# Reading nanobody mutations against a DUF192 protein

The target is a bacterial protein containing a DUF192 domain. Its site is mainly a surface of β-strands, bordered by a helix and loops.

Target sequence: MITRKSYFYLLVITSYISIIYSSSSLSNNPNSLSELKNWGKGVVTVQTTKTENAKFRVVIAKSNKERRQGLMHIESMKDNEGMIFIFNPPRKVSMWMRNTPMTLDMIFINKDGEIITIENSATPYSTKGIPSNGSIKWVLEINGGLSERLNIKAGDSVKLSTIEALAEE

Starting nanobody sequence: EVQLVESGGGLVQAGGSLRLFCAASGFTLDGAIMAWLRQAPGKRREWVALIPNPDDTDYADSVKDRFTISRDNAKNTVSLQMNSLKPEDTAIYFCARPEYDNGALWGQGTQVTVSS

Folding the sequences together gives this model.
């Protein structure tokens, strides 16, 4: 049993659920991820059981502040864009759509890079927690409905290629 | 051996143009994700341009509409066309192949100096 304490959740992370709040640090949303200045960048590759690969240009949410902000207030993104949330160490999480106007698919990826759960077309603005249903290292958020259109399923392998844009002095 | 080698750097006056090249050896660029990054003196390294697929490119805001990343699979090279150069574009420019699970294959870098 996890015994850690987090006051900003009002919940102790246990075996299944962590609620992640996104704070609003952006006041304008010109309908693109470019408003997220100085965030890490990368490319996610989803390898299905077929020979198809799907690639997404992603913004990386790795700090507590970045994960809290997420895609809040972002009104659109392209079908080849997304956000990847990094959880290190891997743990059970709960995501939500607070202050999030887009419809999103949430793809939960375990420590081995395997998709374990997909929440299809999460409802905009919902404060209902969406559990990972297992320990995960990544959550990939992409346009709602896209995982079905691209035949992305639980069991598929996910790889992340990062750009070290802000790692150096 | 697997290498990336940048070339085409040099001194250029503000408003000028320069084309950088990145030659890959020991692997083919076809299917690879490729990027350009730069590091100015005393600054953190920053992303400049990204090409995950031949028809899919992205740019940092500071260079958008001035720089163009492209790929030539026949020559196994990636290039960066840099137009309307400014003194703040002065940096060492690195070609990189981002690898999975953090990290990258890096070139040695090529110096670009933009004089006012």
């Amino acid at each position: 049993m996890i015994t850690r304490k987090s006051y900003f959740y009002l919940l102790v992370i246990t075996s299944y659920i962590s609620i992640i709040y996104s704070s609003s640090s952006l006041s304008n949303n010109p309908n693109s991820l470019s408003e997220l200045k100085n965030w890490g960048k990368g490319v996610v590759t989803v390898q299905t059981t077929k020979t198809e690969n799907a690639k997404f240009r992603v913004v990386i949410a790795k700090s507590n502040k970045e994960r809290r902000q997420g895609l809040m207030h972002i009104e659109s993104m392209k079908d080849n864009e997304g956000m990847i949330f990094i959880f290190n160490p891997p743990r059970k999480v709960s995501m939500w759509m607070r202050n999030t106007p887009m419809t999103l698919d949430m793809i939960f990826i375990n420590k081995d890079g395997e998709i374990i759960t997909i929440e299809n077309s999460a409802t905009p603005y919902s404060t209902k927690g969406i559990p990972s249903n297992g320990s995960i290292k990544w959550v990939l958020e992409i346009n709602g409905g896209l995982s079905e259109r691209l035949n992305i399923k639980a069991g598929d392998s996910v790889k992340l290629s990062t750009i070290e844009a802000l790692a150096e002095e | 051996e697997v290498q990336l080698v940048e070339s085409g750097g040099g001194l250029v006056q503000a408003g000028g143009s320069l084309r950088l090249f990145c030659a890959a050896s020991g692997f083919t660029l076809d299917g690879a994700i490729m990027a350009w990054l730069r590091q100015a003196p005393g600054k953190r390294r920053e992303w400049v341009a990204l090409i995950p697929n031949p028809d899919d490119t992205d740019y940092a805001d500071s260079v958008k509409d001035r720089f163009t990343i492209s790929r030539d699979n026949a020559k196994n090279t990636v290039s960066l066309q840099m137009n309307s150069l400014k003194p703040e574009d002065t940096a060492i420019y690195f070609c990189a192949r981002p690898e999975y699970d953090n990290g990258a294959l890096w070139g040695q870098g090529t110096q670009v100096t933009v004089s006012s």

At the outset, the binder's CDR1 and CDR2 loops lie near target Val43, Lys55 and Arg57, while CDR3 follows the target from Lys159 to Ile163. Numbering is sequential along each chain, without an antibody scheme.

All structures are predicted, and every change in binding is a model's assessment of them, not a measurement. Each variant is built from and compared with the reference, the best design so far. Mutations always refer to the binder.

## Variant 1

What does Ile33→Arg/Gly103→Glu do to the starting design?

Prediction: The pair is severely damaging. In the reference, Ile33 of CDR1 rests against target Val43, while Gly103 of CDR3 has no steady contact. The variant cannot be placed reliably. A long, charged arginine may suit the nonpolar valine poorly, but either mutation could be responsible.

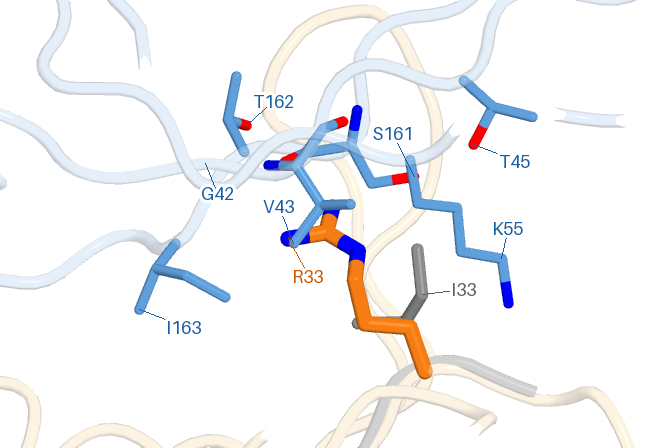
Ile33→Arg overlaid on the reference pose near target Val43 and Lys55, with the old side chain gray, the new one orange and target residues blue. Dashes in these pictures mark polar contacts in a single prediction; some don't hold up in repeat predictions, and the text doesn't count them.

## Variant 2

How does Gly31→Asn/Asn102→Trp fare?

Prediction: It is tolerated, with about the same score, and the reference stays. Asn31 keeps the backbone hydrogen bond to target Lys55. In CDR3, Trp102 exchanges a hydrogen bond to target Thr162 for packing against Thr162, Glu164 and Ala165. The gain and loss may cancel.

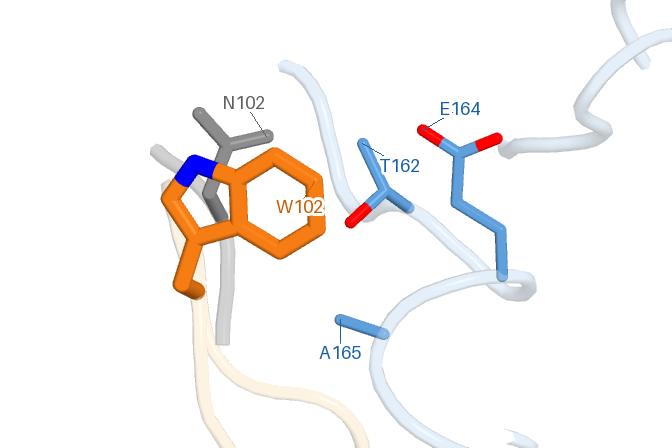
Asn102→Trp beside target Thr162, Glu164 and Ala165.

## Variant 3

What follows from Pro52→Lys/Asn102→Phe?

Prediction: Affinity is much lower. Pro52 of CDR2 normally lies against target Val43 and Arg57, and Asn102 bonds to Thr162, but the variant has no dependable binding geometry. Since an aromatic residue at 102 was just tolerated, suspicion falls on the lysine, a positive charge beside target Lys55 and Arg57.

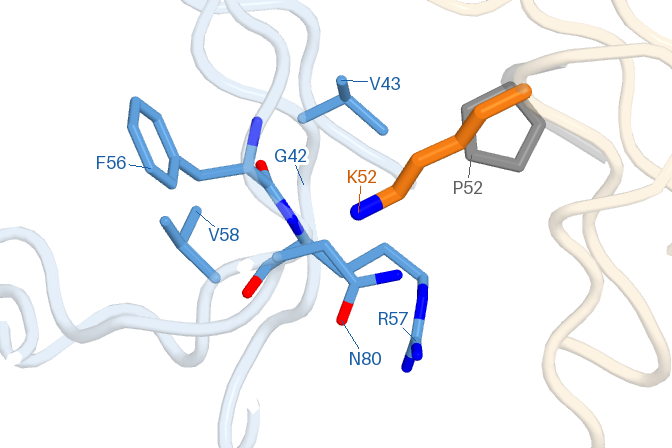
Pro52→Lys overlaid on the reference pose near target Val43 and Arg57.

## Variant 4

What happens with Asp58→Ser/Asp101→Asn?

Prediction: The modelled interaction gets weaker. In the reference, Asp58 of CDR2 forms a salt bridge with target Arg57, and the backbone of Asp101 in CDR3 bonds to that of target Leu160. The variant's placement is uncertain. Serine cannot make a salt bridge, which plausibly contributes.

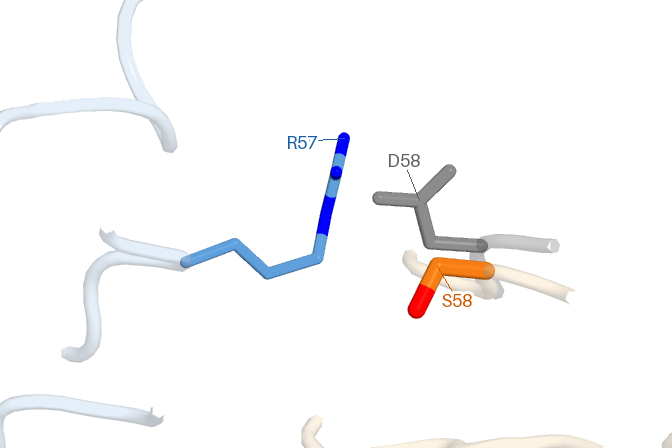
Asp58→Ser with target Arg57.

## Variant 5

How does Leu50→Tyr/Asn53→Trp in CDR2 compare?

Prediction: It is inferior by the score. Leu50 touches target Val43, Arg57 and Ile163, whereas Tyr50 retains only Ile163. Trp53 reaches target Lys55 and Asn80, where asparagine only grazed Lys55. Meanwhile, binder Pro52 loses its Val43 contact and its backbone bond to Lys55, suggesting that the larger rings displace the loop.

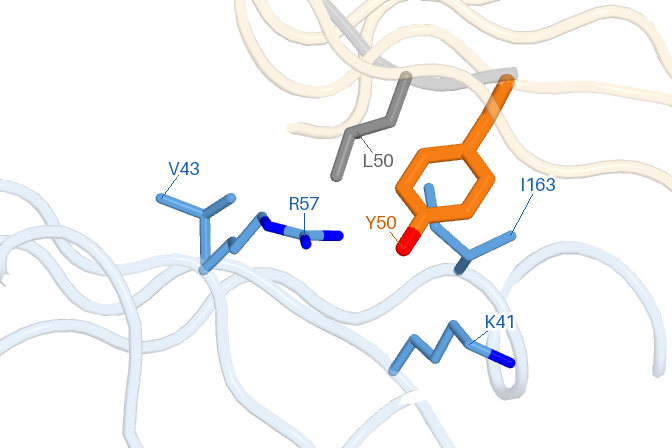
Leu50→Tyr among target Val43, Arg57 and Ile163.

## Variant 6

What is the effect of Asp101→Gly/Asn102→Phe in CDR3?

Prediction: The pair is advantageous and becomes the reference. Gly101 keeps the backbone pairing with target Leu160 and adds a hydrogen bond to Thr162. Phe102 gives up asparagine's bond to Thr162 and leans on Ala165. Glycine's flexibility may let the loop settle against the target strand, though its contribution is not isolated.

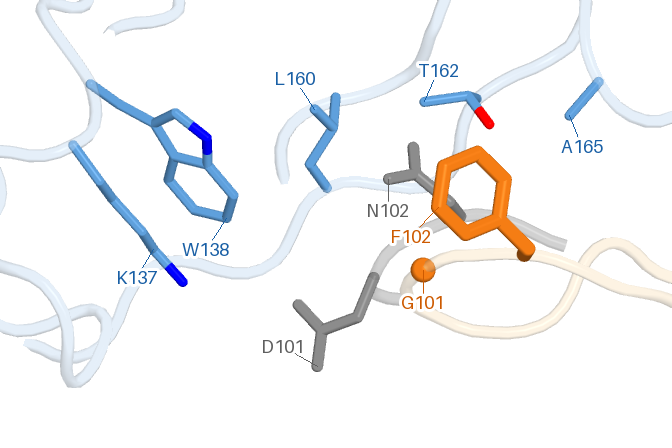
Asp101→Gly/Asn102→Phe near target Leu160, Thr162 and Ala165.

## Variant 7

Where does Ala32→Lys/Pro98→Leu lead?

Prediction: Affinity is higher, and both mutations are carried forward. Position 32 in CDR1 only brushes target Lys55, before and after. In CDR3, Pro98 contacts target Ile163 and Leu166, while Leu98 contacts Ser161 and Leu166. Leucine may fit this largely nonpolar corner better, but the lysine's share is unknown.

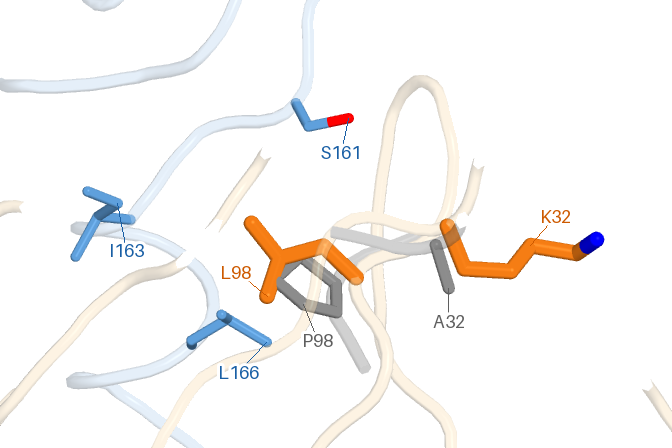
Pro98→Leu/Ala32→Lys, with target Ser161, Ile163 and Leu166.

## Variant 8

What does Gly101→Arg/Ala104→Ser do in CDR3?

Prediction: The modelled interaction gets much weaker. Ser104 touches target Leu166, as alanine did. Arg101, however, loses glycine's backbone pairing with target Leu160, and binder Glu99 loses its backbone bond to target Ser161. The bulky arginine probably pulls the loop away from the strand.

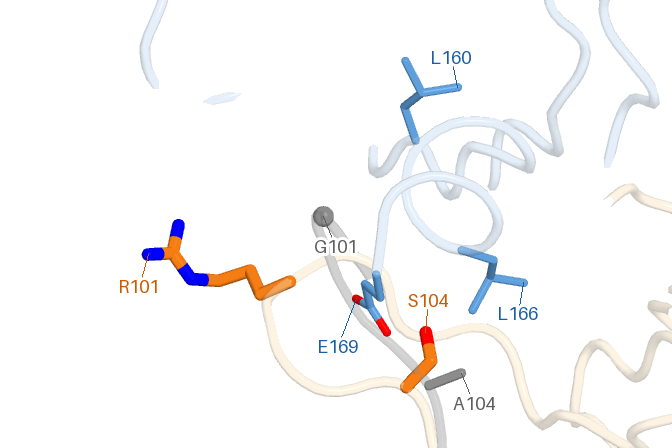
Ala104→Ser/Gly101→Arg near target Leu160, Leu166 and Glu169.

## Variant 9

How does Asp58→Gly/Gly101→Val/Gly103→Ala fare?

Prediction: It is far inferior by the score. In the reference, Asp58 now bridges to both target Lys41 and Arg57, Gly101 pairs with Leu160, and Gly103 skims Leu166 and Glu169. The model finds no convincing arrangement for the variant. Losing the acid and stiffening CDR3 could both matter.

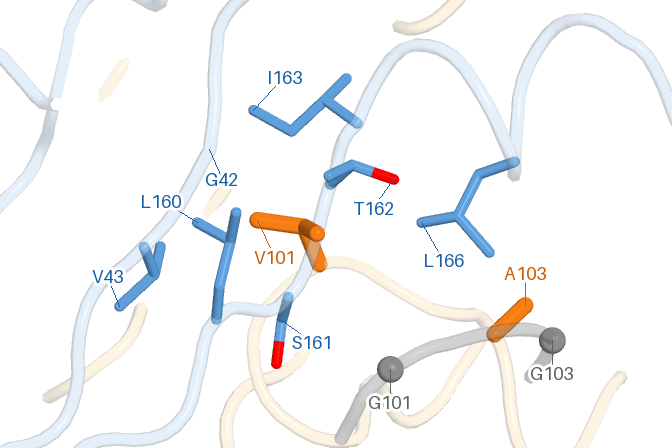
Gly101→Val/Gly103→Ala overlaid on the reference pose near target Leu160, Thr162 and Leu166.

## Variant 10

What comes of Ile33→Glu/Asn53→Ser/Gly103→Asn?

Prediction: The combination is highly damaging. Ile33 lies against target Val43 and Lys55 in the reference, while Asn53 and Gly103 make only glancing contacts. The variant cannot be positioned with confidence. As in variant 1, a charge at 33 accompanies the loss of Gly103, so these causes remain entangled.

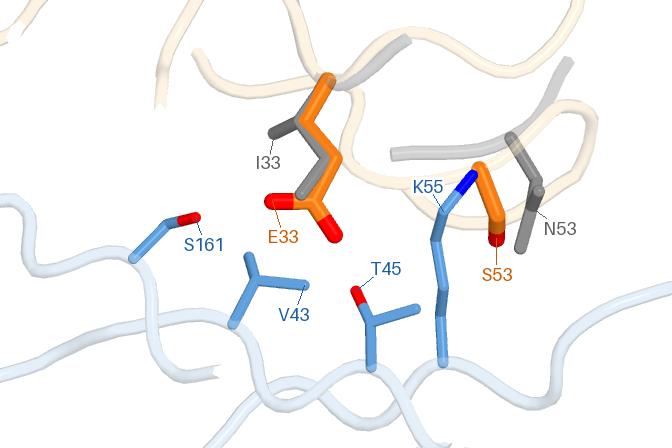
Ile33→Glu/Asn53→Ser overlaid on the reference pose near target Val43 and Lys55.

## Variant 11

What happens with Pro52→Asp/Asn53→Trp?

Prediction: Affinity is far lower. No reliable complex emerges to replace Pro52's contacts with target Val43, Lys55 and Arg57. Aspartate might seem to complement the basic residues, but it would also face the valine. With lysine also faring badly, position 52 may need a nonpolar side chain, although Trp53 could share the blame.

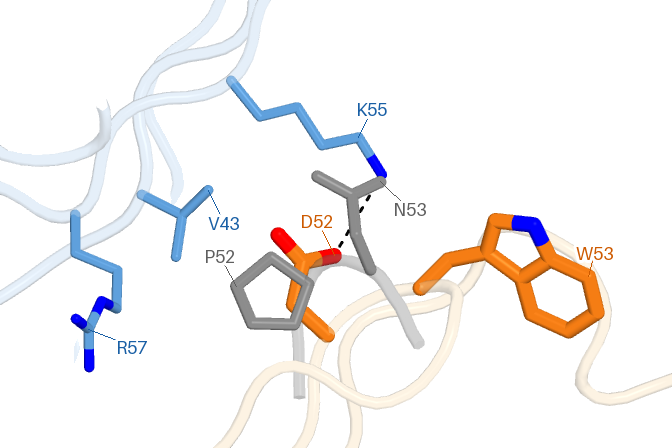
Pro52→Asp/Asn53→Trp near target Val43, Lys55 and Arg57.

## Variant 12

How does Asp56→Ser/Tyr100→Glu compare?

Prediction: The modelled interaction weakens sharply. In CDR2, Asp56 forms a salt bridge with target Arg57 and a hydrogen bond to Asn80, while Ser56 only hydrogen-bonds to Arg57. In CDR3, Glu100 touches target Lys159, as tyrosine did, without gaining a salt bridge. Binder Ile33 also loses contact with target Lys55. The missing charge at 56 and ring at 100 are both plausible costs.

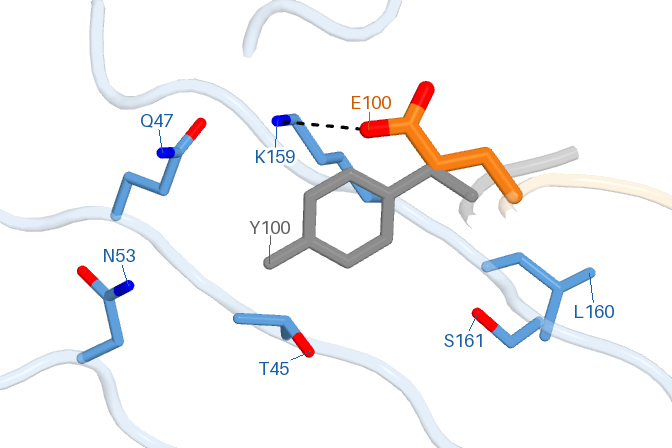
Tyr100→Glu near target Thr45, Gln47 and Lys159.

## Variant 13

What does Pro52→Val/Asn53→Ser/Phe102→Thr do?

Prediction: It is superior by the score and becomes the reference. Val52 keeps proline's contacts with target Val43 and Arg57, and lies against Lys55 instead of hydrogen-bonding to it. Binder Gly31 also loses its bond to Lys55, and Ser53 has no steady contact. Thr102 reaches target Ala165, which Phe102 no longer touched consistently. Better packing may outweigh the lost bonds, but no single mutation can be credited.

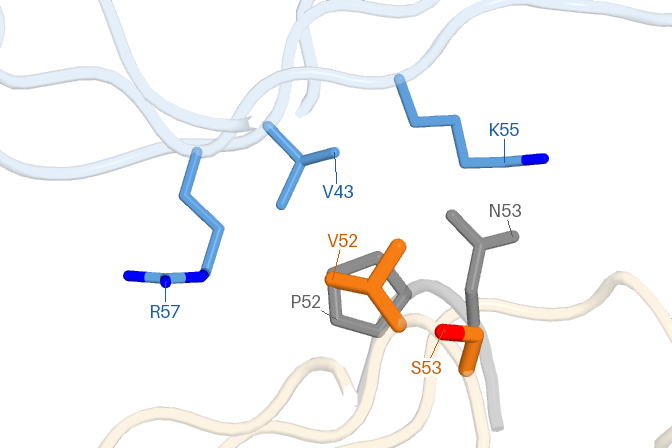
Pro52→Val/Asn53→Ser beside target Val43, Lys55 and Arg57.

## Variant 14

What follows from Gly31→Tyr/Tyr100→His/Thr102→Val?

Prediction: Affinity is lower. Tyr31 restores a backbone bond to target Lys55, His100 stays against Lys159, and Val102 stays against Ala165. These contacts do not explain the decline.

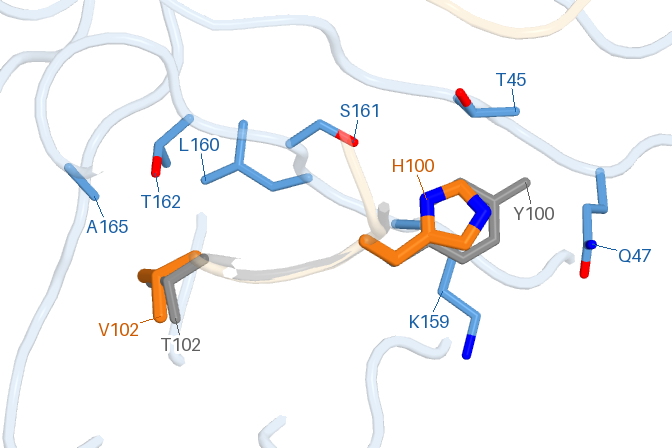
Tyr100→His/Thr102→Val near target Lys159, Thr162 and Ala165.

## Variant 15

What is the effect of Asp56→His/Gly101→Asn?

Prediction: The pair is strongly damaging. His56 touches target Phe56, Arg57 and Asn80 and hydrogen-bonds to Arg57, but aspartate's salt bridge and Asn80 bond are gone. Binder Val52 also loses contact with Arg57. Asn101 preserves the backbone pairing with target Leu160 and Thr162, so the lost acid is the likelier cause.

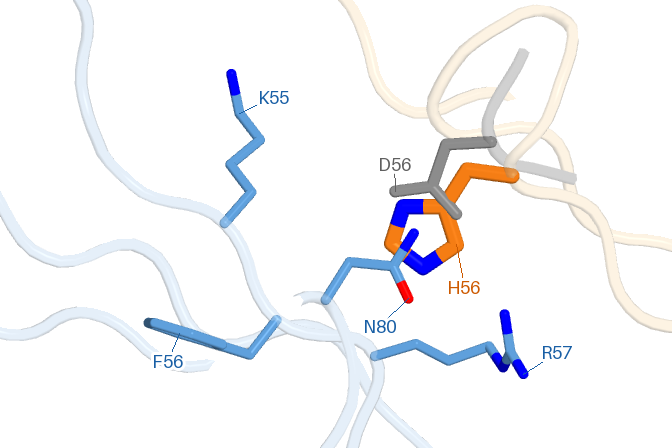
Asp56→His among target Phe56, Arg57 and Asn80.

## Variant 16

How does Gly101→Val/Gly103→Val fare?

Prediction: The modelled interaction gets far weaker. In the reference, Gly101 pairs with the backbone of target Leu160 and Thr162, and Gly103 grazes Leu166. The variant has no trustworthy placement. Branched valines restrict the backbone and may prevent the shape CDR3 needs here.

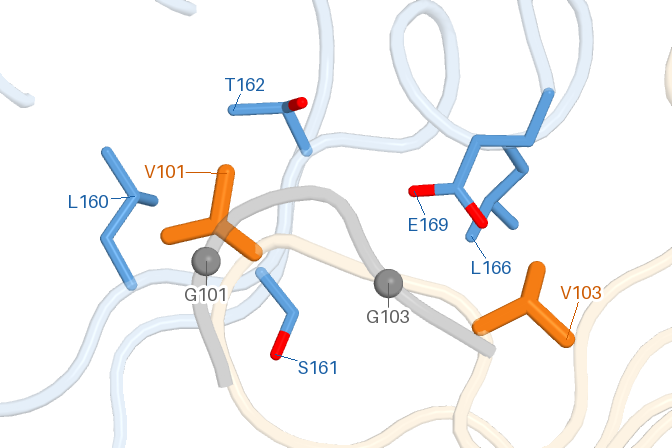
Gly101→Val/Gly103→Val near target Leu160, Thr162 and Leu166.

## The resulting design

The best design is variant 13, which carries Ala32→Lys/Pro52→Val/Asn53→Ser/Pro98→Leu/Asp101→Gly/Asn102→Thr relative to the start. Its predicted affinity is much higher than the starting design's, and its interface is modelled with confidence.

Final sequence: EVQLVESGGGLVQAGGSLRLFCAASGFTLDGKIMAWLRQAPGKRREWVALIVSPDDTDYADSVKDRFTISRDNAKNTVSLQMNSLKPEDTAIYFCARLEYGTGALWGQGTQVTVSS

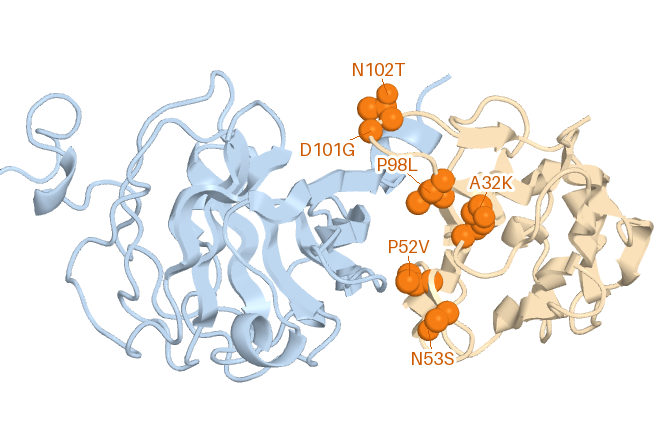
The final complex, with the target pale blue, the binder pale orange and side chains that differ from the start as orange spheres.

## What this target wants from a binder

The predictions favor aliphatic side chains around target Val43, supplied by binder Ile33, Leu50 and Val52, with acids beside them. Binder Asp56 and Asp58 pair with target Arg57, Asp58 also reaches Lys41, and framework Asp61 meets Lys37.

In CDR3, they favor a flexible backbone that hydrogen-bonds through Glu99 and Gly101 to target Leu160, Ser161 and Thr162. Binder Tyr100 lies against target Lys159, and position 102, near Ala165, accepts varied side chains. Nonpolar residues cover the target helix: binder Leu37, Leu98, Ala104 and Trp106 surround Leu166, while Trp47 and Leu50 meet Ile163.

The predictions disfavor charges at binder positions 33 and 52, large rings at 50 and 53, removal of the acids at 56 or 58, and replacement of Gly101, Gly103 or Tyr100. Because every variant combines mutations, these preferences are inferred from patterns and are not isolated effects.